The starting design is a 119-residue nanobody with no well-defined position on its target, the large ribosomal subunit protein bL21 from Chloroflexus aggregans. All the structures and binding effects described here, however plausible, are computed and have not been measured.

Target sequence: MYAIIRDRGMQYRVEPGQVLTIDLLKAEPGSQIELGEVLLVGNGEQVKIGSPLVEGAVVRAEVLGEKKGEKIVVFRYRNKTRYRRRTGHRQRYTQIRISEIVA

Starting nanobody: QVQLVESGGGLVQAGGSLRLSCAASGSISSVILMGWYRQAPGKQRELVATILSNGDTNYADSVKGRFTISRDNAKNTVYLQMNSLKPEDTAVYYCRHLYQEGSRGYDYWGQGTQVTVSS

This is the structural model for those sequences.
Amino acid sequence: MYAIIRDRGMQYRVEPGQVLTIDLLKAEPGSQIELGEVLLVGNGEQVKIGSPLVEGAVVRAEVLGEKKGEKIVVFRYRNKTRYRRRTGHRQRYTQIRISEIVA
Amino acid sequence: QVQLVESGGGLVQAGGSLRLSCAASGSISSVILMGWYRQAPGKQRELVATILSNGDTNYADSVKGRFTISRDNAKNTVYLQMNSLKPEDTAVYYCRHLYQEGSRGYDYWGQGTQVTVSS
């Protein structure tokens, strides 16, 4: 059984037990979350296609924790001094594990 | 198949310290997460601390500043240093390893080790 989900503009094909890295969520590590934008559910040869969402379908996942991406450099300027400031930045993500697909 | 063995639990007075170890045996895939969870009598199992493959750590608010998770990748071992222990920390502590094979995570849990903190 698998699903196609949409989360904050990104689509994912998911299966139970799968680990994903998604955009940062405000959720505690160890908590359960629901990903409710289910576009499609496949189960063997049967396919439910949403219009746009499959009604009553949700994907449940465990929050594993926050994961930081690769460091990038951000340049900043001050108007009056022409000062250059180099700032390091790491994009923040949430790592989740798919618990189940409820269709 | 992977088997996990926890050690280092026991009885300790409040304010004391313990160090838990959890070693994995068997064939090991890529590690996603190693961690410690605990369950007190009559309560649900809760996350204590985790360490991700890139070294990033997460802690429950109740243990921040007192507990430190670390790992030794060469030994496939995760540790939990528990300082300033409180009676509220009394629980069975479970080790968890989450390995990745392809896109799937494979969960393994230890049998648990008792930690008892007396007042």

Residues are numbered sequentially along each chain, without an antibody numbering scheme. Mutations are always in the nanobody, and each candidate is compared with the parent sequence, the best design up to that point.

The first candidate carries I32R in CDR1, where isoleucine has no assignable partner. The mutation is predicted to be deleterious. The nanobody's placement remains uncertain, so contacts cannot explain the loss.

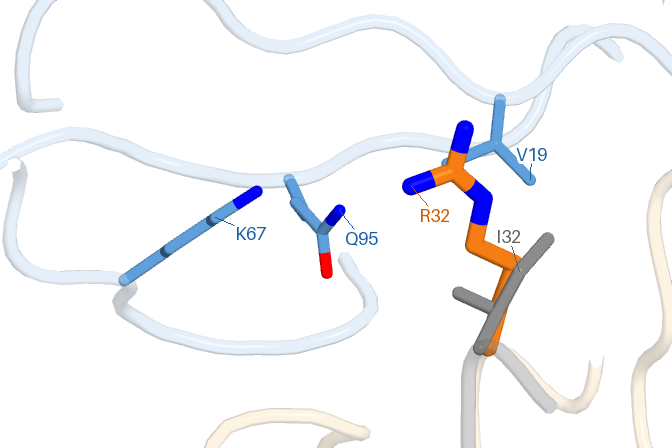
I32R is shown with target Val19, Lys67 and Gln95, with the old side chain gray, the new one orange and the target's residues blue. Throughout, dashed lines are the polar contacts of just the one model drawn; a bond that most other predictions lack is treated as absent in the text.

N54Y/D107A changes a CDR2 asparagine and a CDR3 aspartate, neither with known contacts. The candidate scores below the parent sequence. No reliable binding mode emerges, and the two effects cannot be separated.

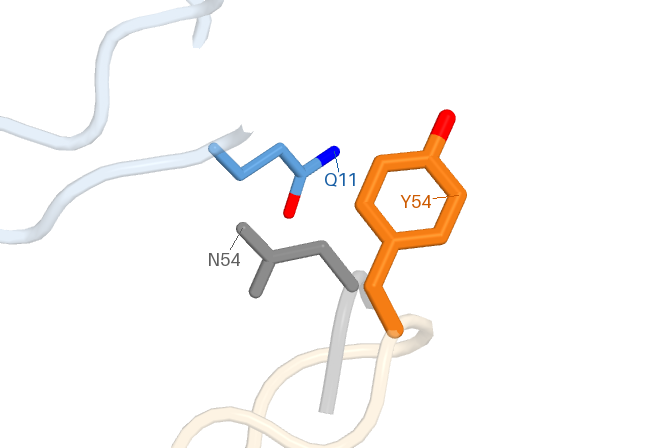
N54Y is shown with target Gln11, the old binder laid onto the new pose.

T50W replaces a small CDR2 threonine, also without an established partner, with tryptophan. This is predicted to be deleterious. The complex is still too uncertain to show why.

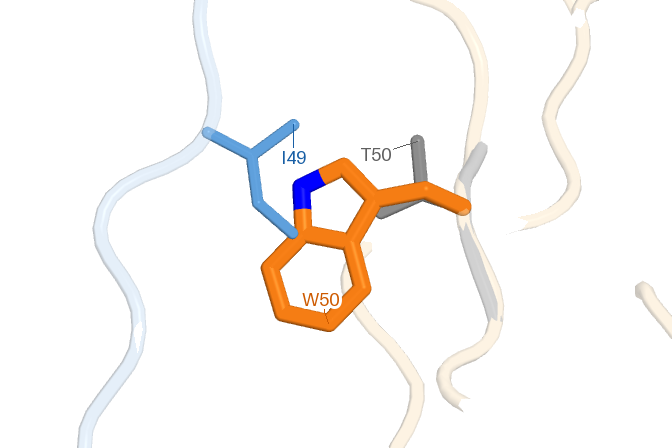
T50W is shown with target Ile49, the old binder laid onto the new pose.

S53D puts a negative charge in CDR2, at a serine with no defined contacts. The candidate scores above the starting design and becomes the parent sequence. The nanobody now takes up a recognizable position, though Asp53 makes no consistent contact. General attraction to the target's many basic residues may contribute.

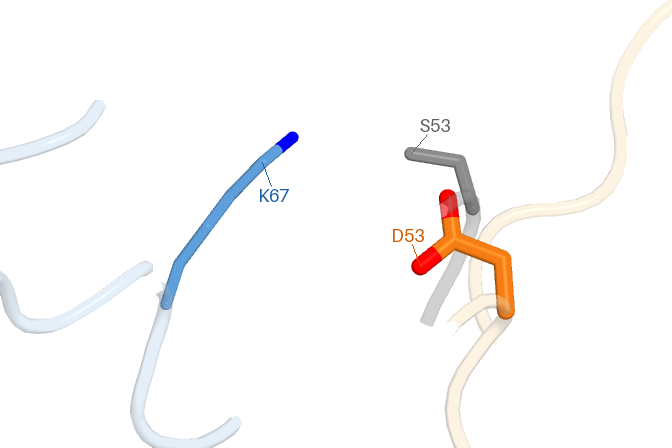
S53D is shown with target Lys67.

In this position, Arg104 of CDR3 hydrogen-bonds to the backbone of target Pro16. Changing it with R104P is predicted to be deleterious. The placement becomes uncertain again, perhaps because proline has little reach and restricts the loop's backbone.

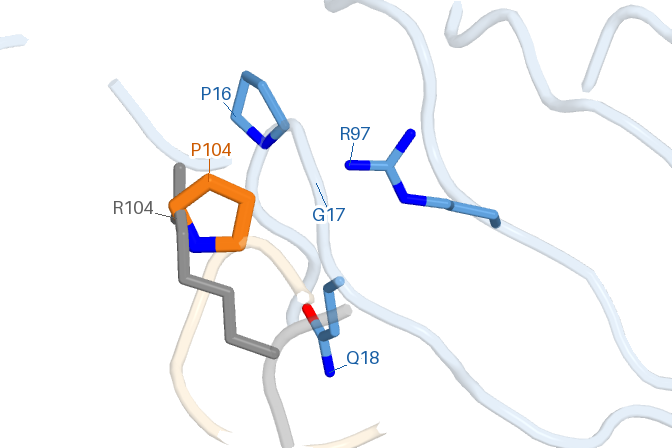
R104P is shown with target Pro16, Gly17, Gln18 and Arg97, the variant laid onto the earlier pose.

R104G removes the same side chain, and its bond to target Pro16, while making the loop more flexible. It scores below the parent sequence, again without a settled position. Since rigid and flexible replacements both lose, this site may need a side chain large enough to meet the target.

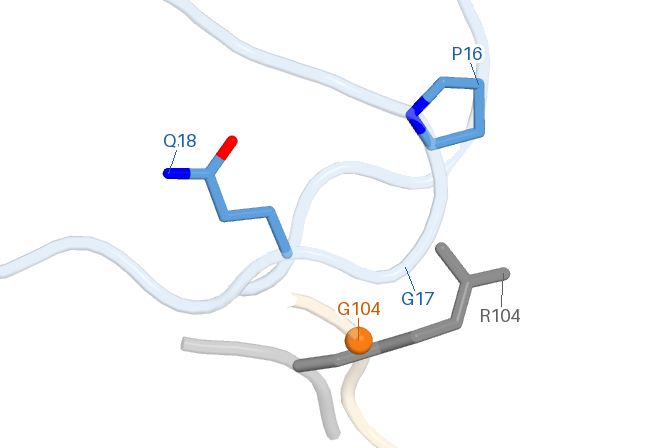
R104G is shown with target Pro16, Gly17 and Gln18.

D56Y/R104L replaces that arginine along with Asp56 of CDR2, which only grazes target Glu66. The pair is predicted to be strongly beneficial and is carried forward. Tyr56 lies against target Pro29, Gly65 and Glu66, Leu104 rests on target Glu15 and Gln18, and the nanobody's Asn54 gains a hydrogen bond to the Glu66 backbone. Tyrosine plausibly replaces an awkward acid-acid pairing with a broad contact, while leucine covers the nonpolar stems of polar side chains. Neither can take the credit alone, but the arginine's hydrogen bond is evidently dispensable in this combination.

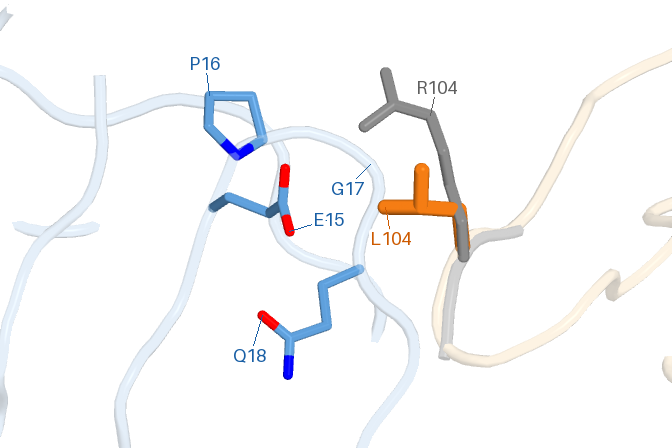
R104L is shown with target Glu15, Pro16, Gly17 and Gln18.

R96S shortens a CDR3 arginine that forms a salt bridge with target Glu62 while sitting near the like-charged target Arg97. The candidate scores far below the parent sequence. The binding mode dissolves, suggesting that the salt bridge is worth more than any repulsion costs.

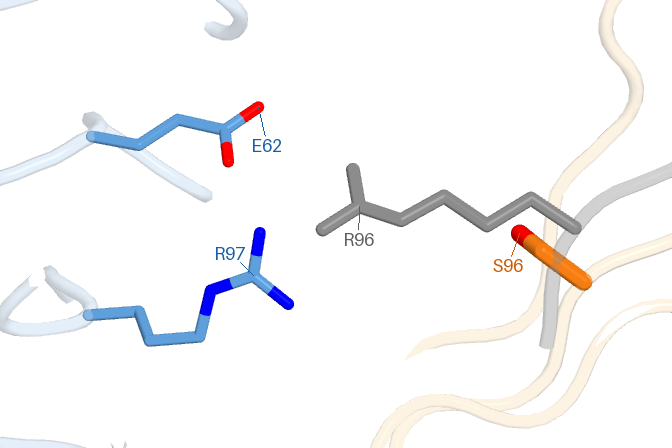
R96S is shown with target Glu62 and Arg97.

N54G/L98D alters two loops. Asn54 bonds to the backbone of target Glu66 and leans on target Lys67, while Leu98 of CDR3 touches target Leu64 and Arg97. The combination is predicted to be strongly deleterious, and no dependable placement survives. Glycine cannot make a side-chain hydrogen bond, and aspartate is costly to bury against leucine even with an arginine nearby. Either could be responsible.

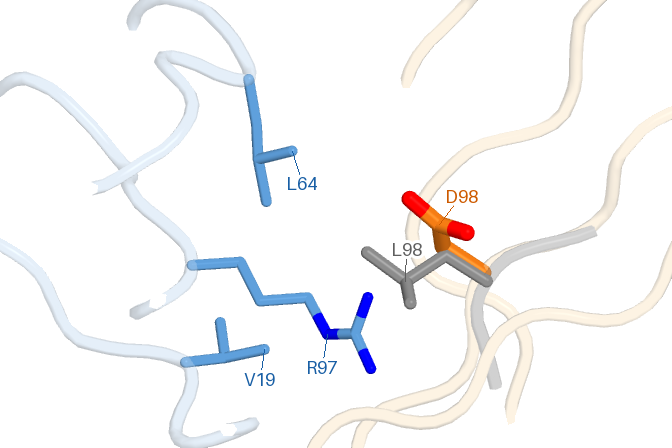
L98D is shown with target Val19, Leu64 and Arg97, the variant laid onto the earlier pose.

N58G removes a CDR2 side chain that rests against target Pro29. The candidate scores above the parent sequence and replaces it. Gly58 only brushes the proline, so the gain may come from relieved crowding or a freer backbone.

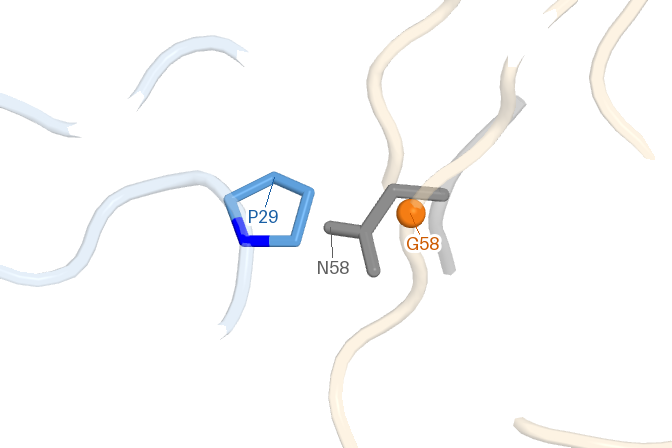
N58G is shown with target Pro29.

G58I swaps that glycine, with its faint touch on target Pro29, for a branched hydrophobic residue. The change is predicted to be deleterious. Isoleucine restores contact with the proline, yet like asparagine it fares worse than glycine. Room here seems to matter more than added contact.

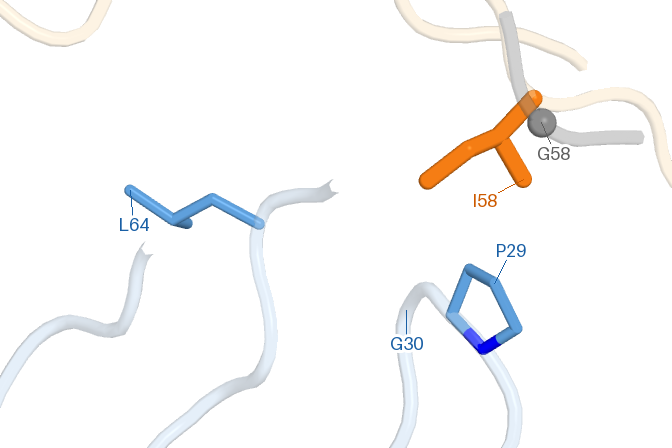
G58I is shown with target Pro29, Gly30 and Leu64.

L33F enlarges the CDR1 leucine that sits against target Leu64. It scores below the parent sequence. Phenylalanine touches the same residue, so the contacts give no clear explanation, although a flat ring may fit less well.

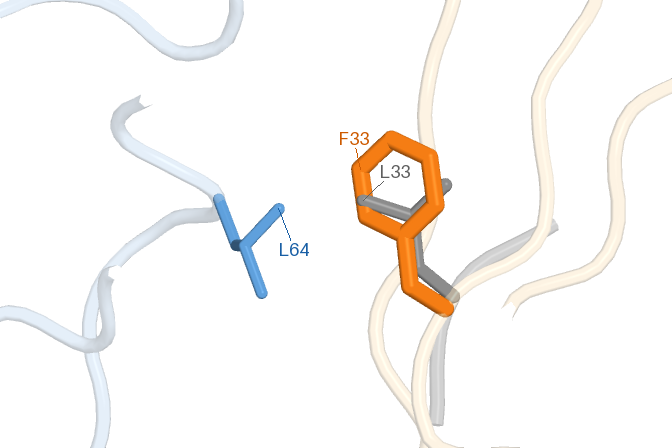
L33F is shown with target Leu64.

G105K adds a side chain to a CDR3 glycine whose backbone hydrogen-bonds to the backbone of target Gly17 and to target Arg97. This is predicted to be highly deleterious. The nanobody loses its defined position, probably because lysine obstructs the close backbone approach and brings positive charge toward the arginine.

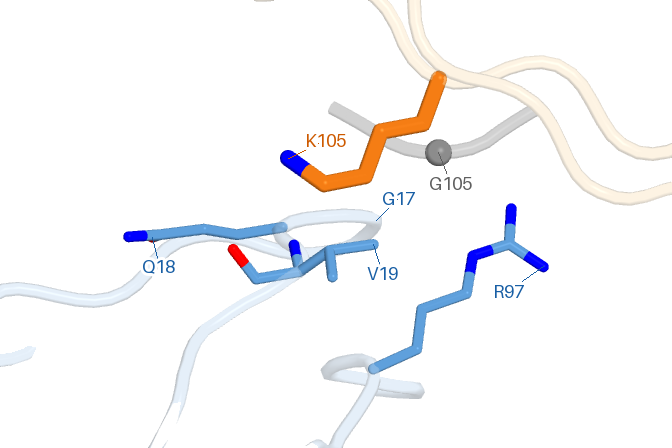
G105K is shown with target Gly17, Gln18, Val19 and Arg97, the variant laid onto the earlier pose.

I32N makes a CDR1 residue polar, where isoleucine now nestles against target Val19. The candidate falls far below the parent sequence, and its placement is unresolved. Valine offers asparagine no side-chain hydrogen bond, so a hydrophobic partner probably suits it better. The earlier arginine result agrees, though that design had no defined interface.

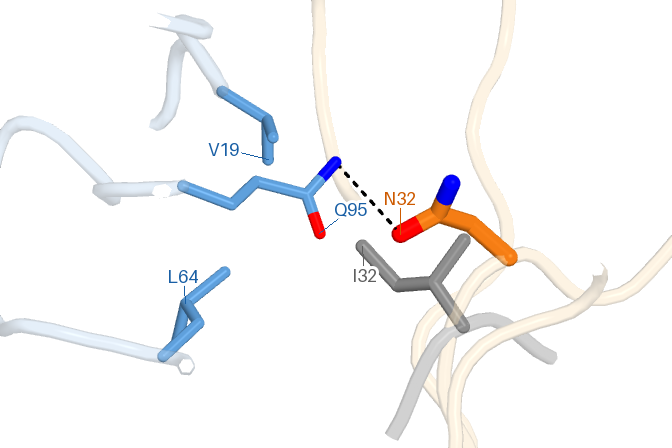
I32N is shown with target Val19, Leu64 and Gln95.

R96N puts a neutral amide in place of the arginine that pairs with target Glu62 near target Arg97. The mutation is predicted to be strongly deleterious. As with serine, the complex becomes ill-defined, which suggests that polarity cannot substitute for arginine's reach and charge.

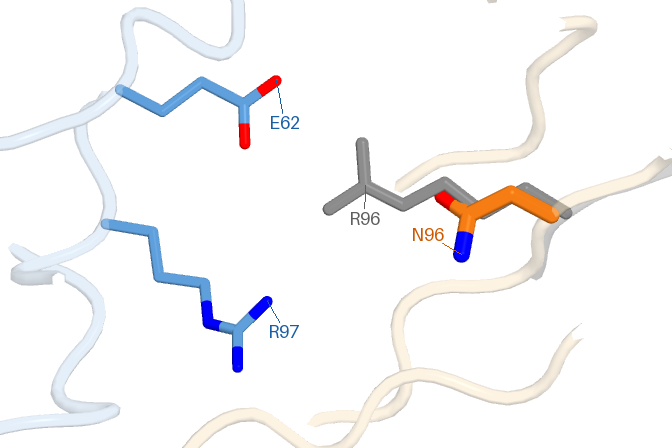
R96N is shown with target Glu62 and Arg97.

L33I keeps the size of the leucine touching target Leu64 but moves its branch closer to the backbone. It scores far below the parent sequence. Ile33 still meets Leu64, but the nanobody's Asn54 no longer rests against target Lys67. The altered shape may shift the neighboring CDR2. Together with phenylalanine, this suggests that hydrophobicity alone is insufficient here.

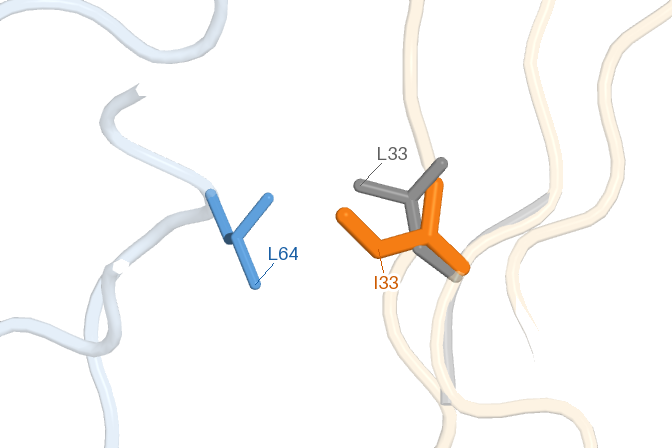
L33I is shown with target Leu64.

The best design overall carries S53D/D56Y/N58G/R104L. It scores far above the starting nanobody, and its interface is predicted with confidence.

Final nanobody: QVQLVESGGGLVQAGGSLRLSCAASGSISSVILMGWYRQAPGKQRELVATILDNGYTGYADSVKGRFTISRDNAKNTVYLQMNSLKPEDTAVYYCRHLYQEGSLGYDYWGQGTQVTVSS

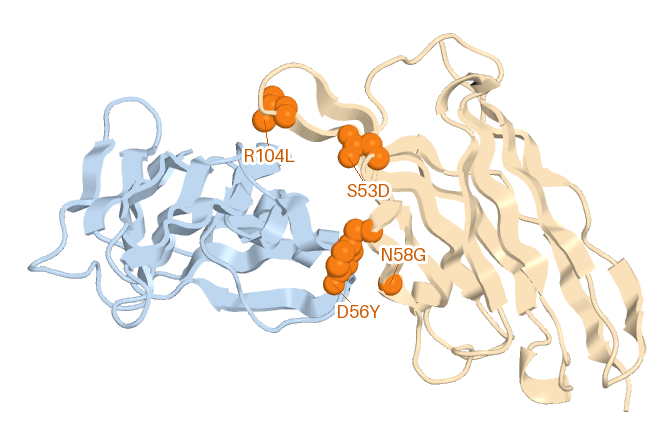
The whole final complex is shown with the target pale blue, the nanobody pale orange and side chains that differ from the start as orange spheres.

On this target, the predictions favor a binder that covers the strand residues Val19 and Leu64 with well-fitted aliphatic side chains. The nanobody's Ile32 meets Val19, and its Leu33, Leu52 and Leu98 gather around Leu64. Leu33 in particular appears sensitive to shape.

Beside that patch, the models favor a CDR3 that runs close to the target backbone. Ser103 and Gly105 form main-chain hydrogen bonds with target Val19 and Gly17, respectively, while Leu104 covers target Glu15, Gly17 and Gln18. In CDR2, Asn54 bonds to the backbone of target Glu66, the ring of Tyr56 covers target Gly65 and Glu66, and glycine at 58 leaves room beside target Pro29.

Complementary charges complete the predicted interface. The nanobody's Arg96 pairs with target Glu62, Asp107 with target Arg97, and Asp53, in the final model, with target Lys67. Arg96 is the best supported, since both of its replacements lose heavily. Some contacts, including those of Leu52 and Ser103, are untested, and those of Asn54, Tyr56, Leu98 and Asp107 are probed only in double mutants.

The predictions argue against polar residues at nanobody position 32, phenylalanine or isoleucine at 33, added bulk at 58, short neutral residues at 96, proline or glycine at 104, and lysine at 105.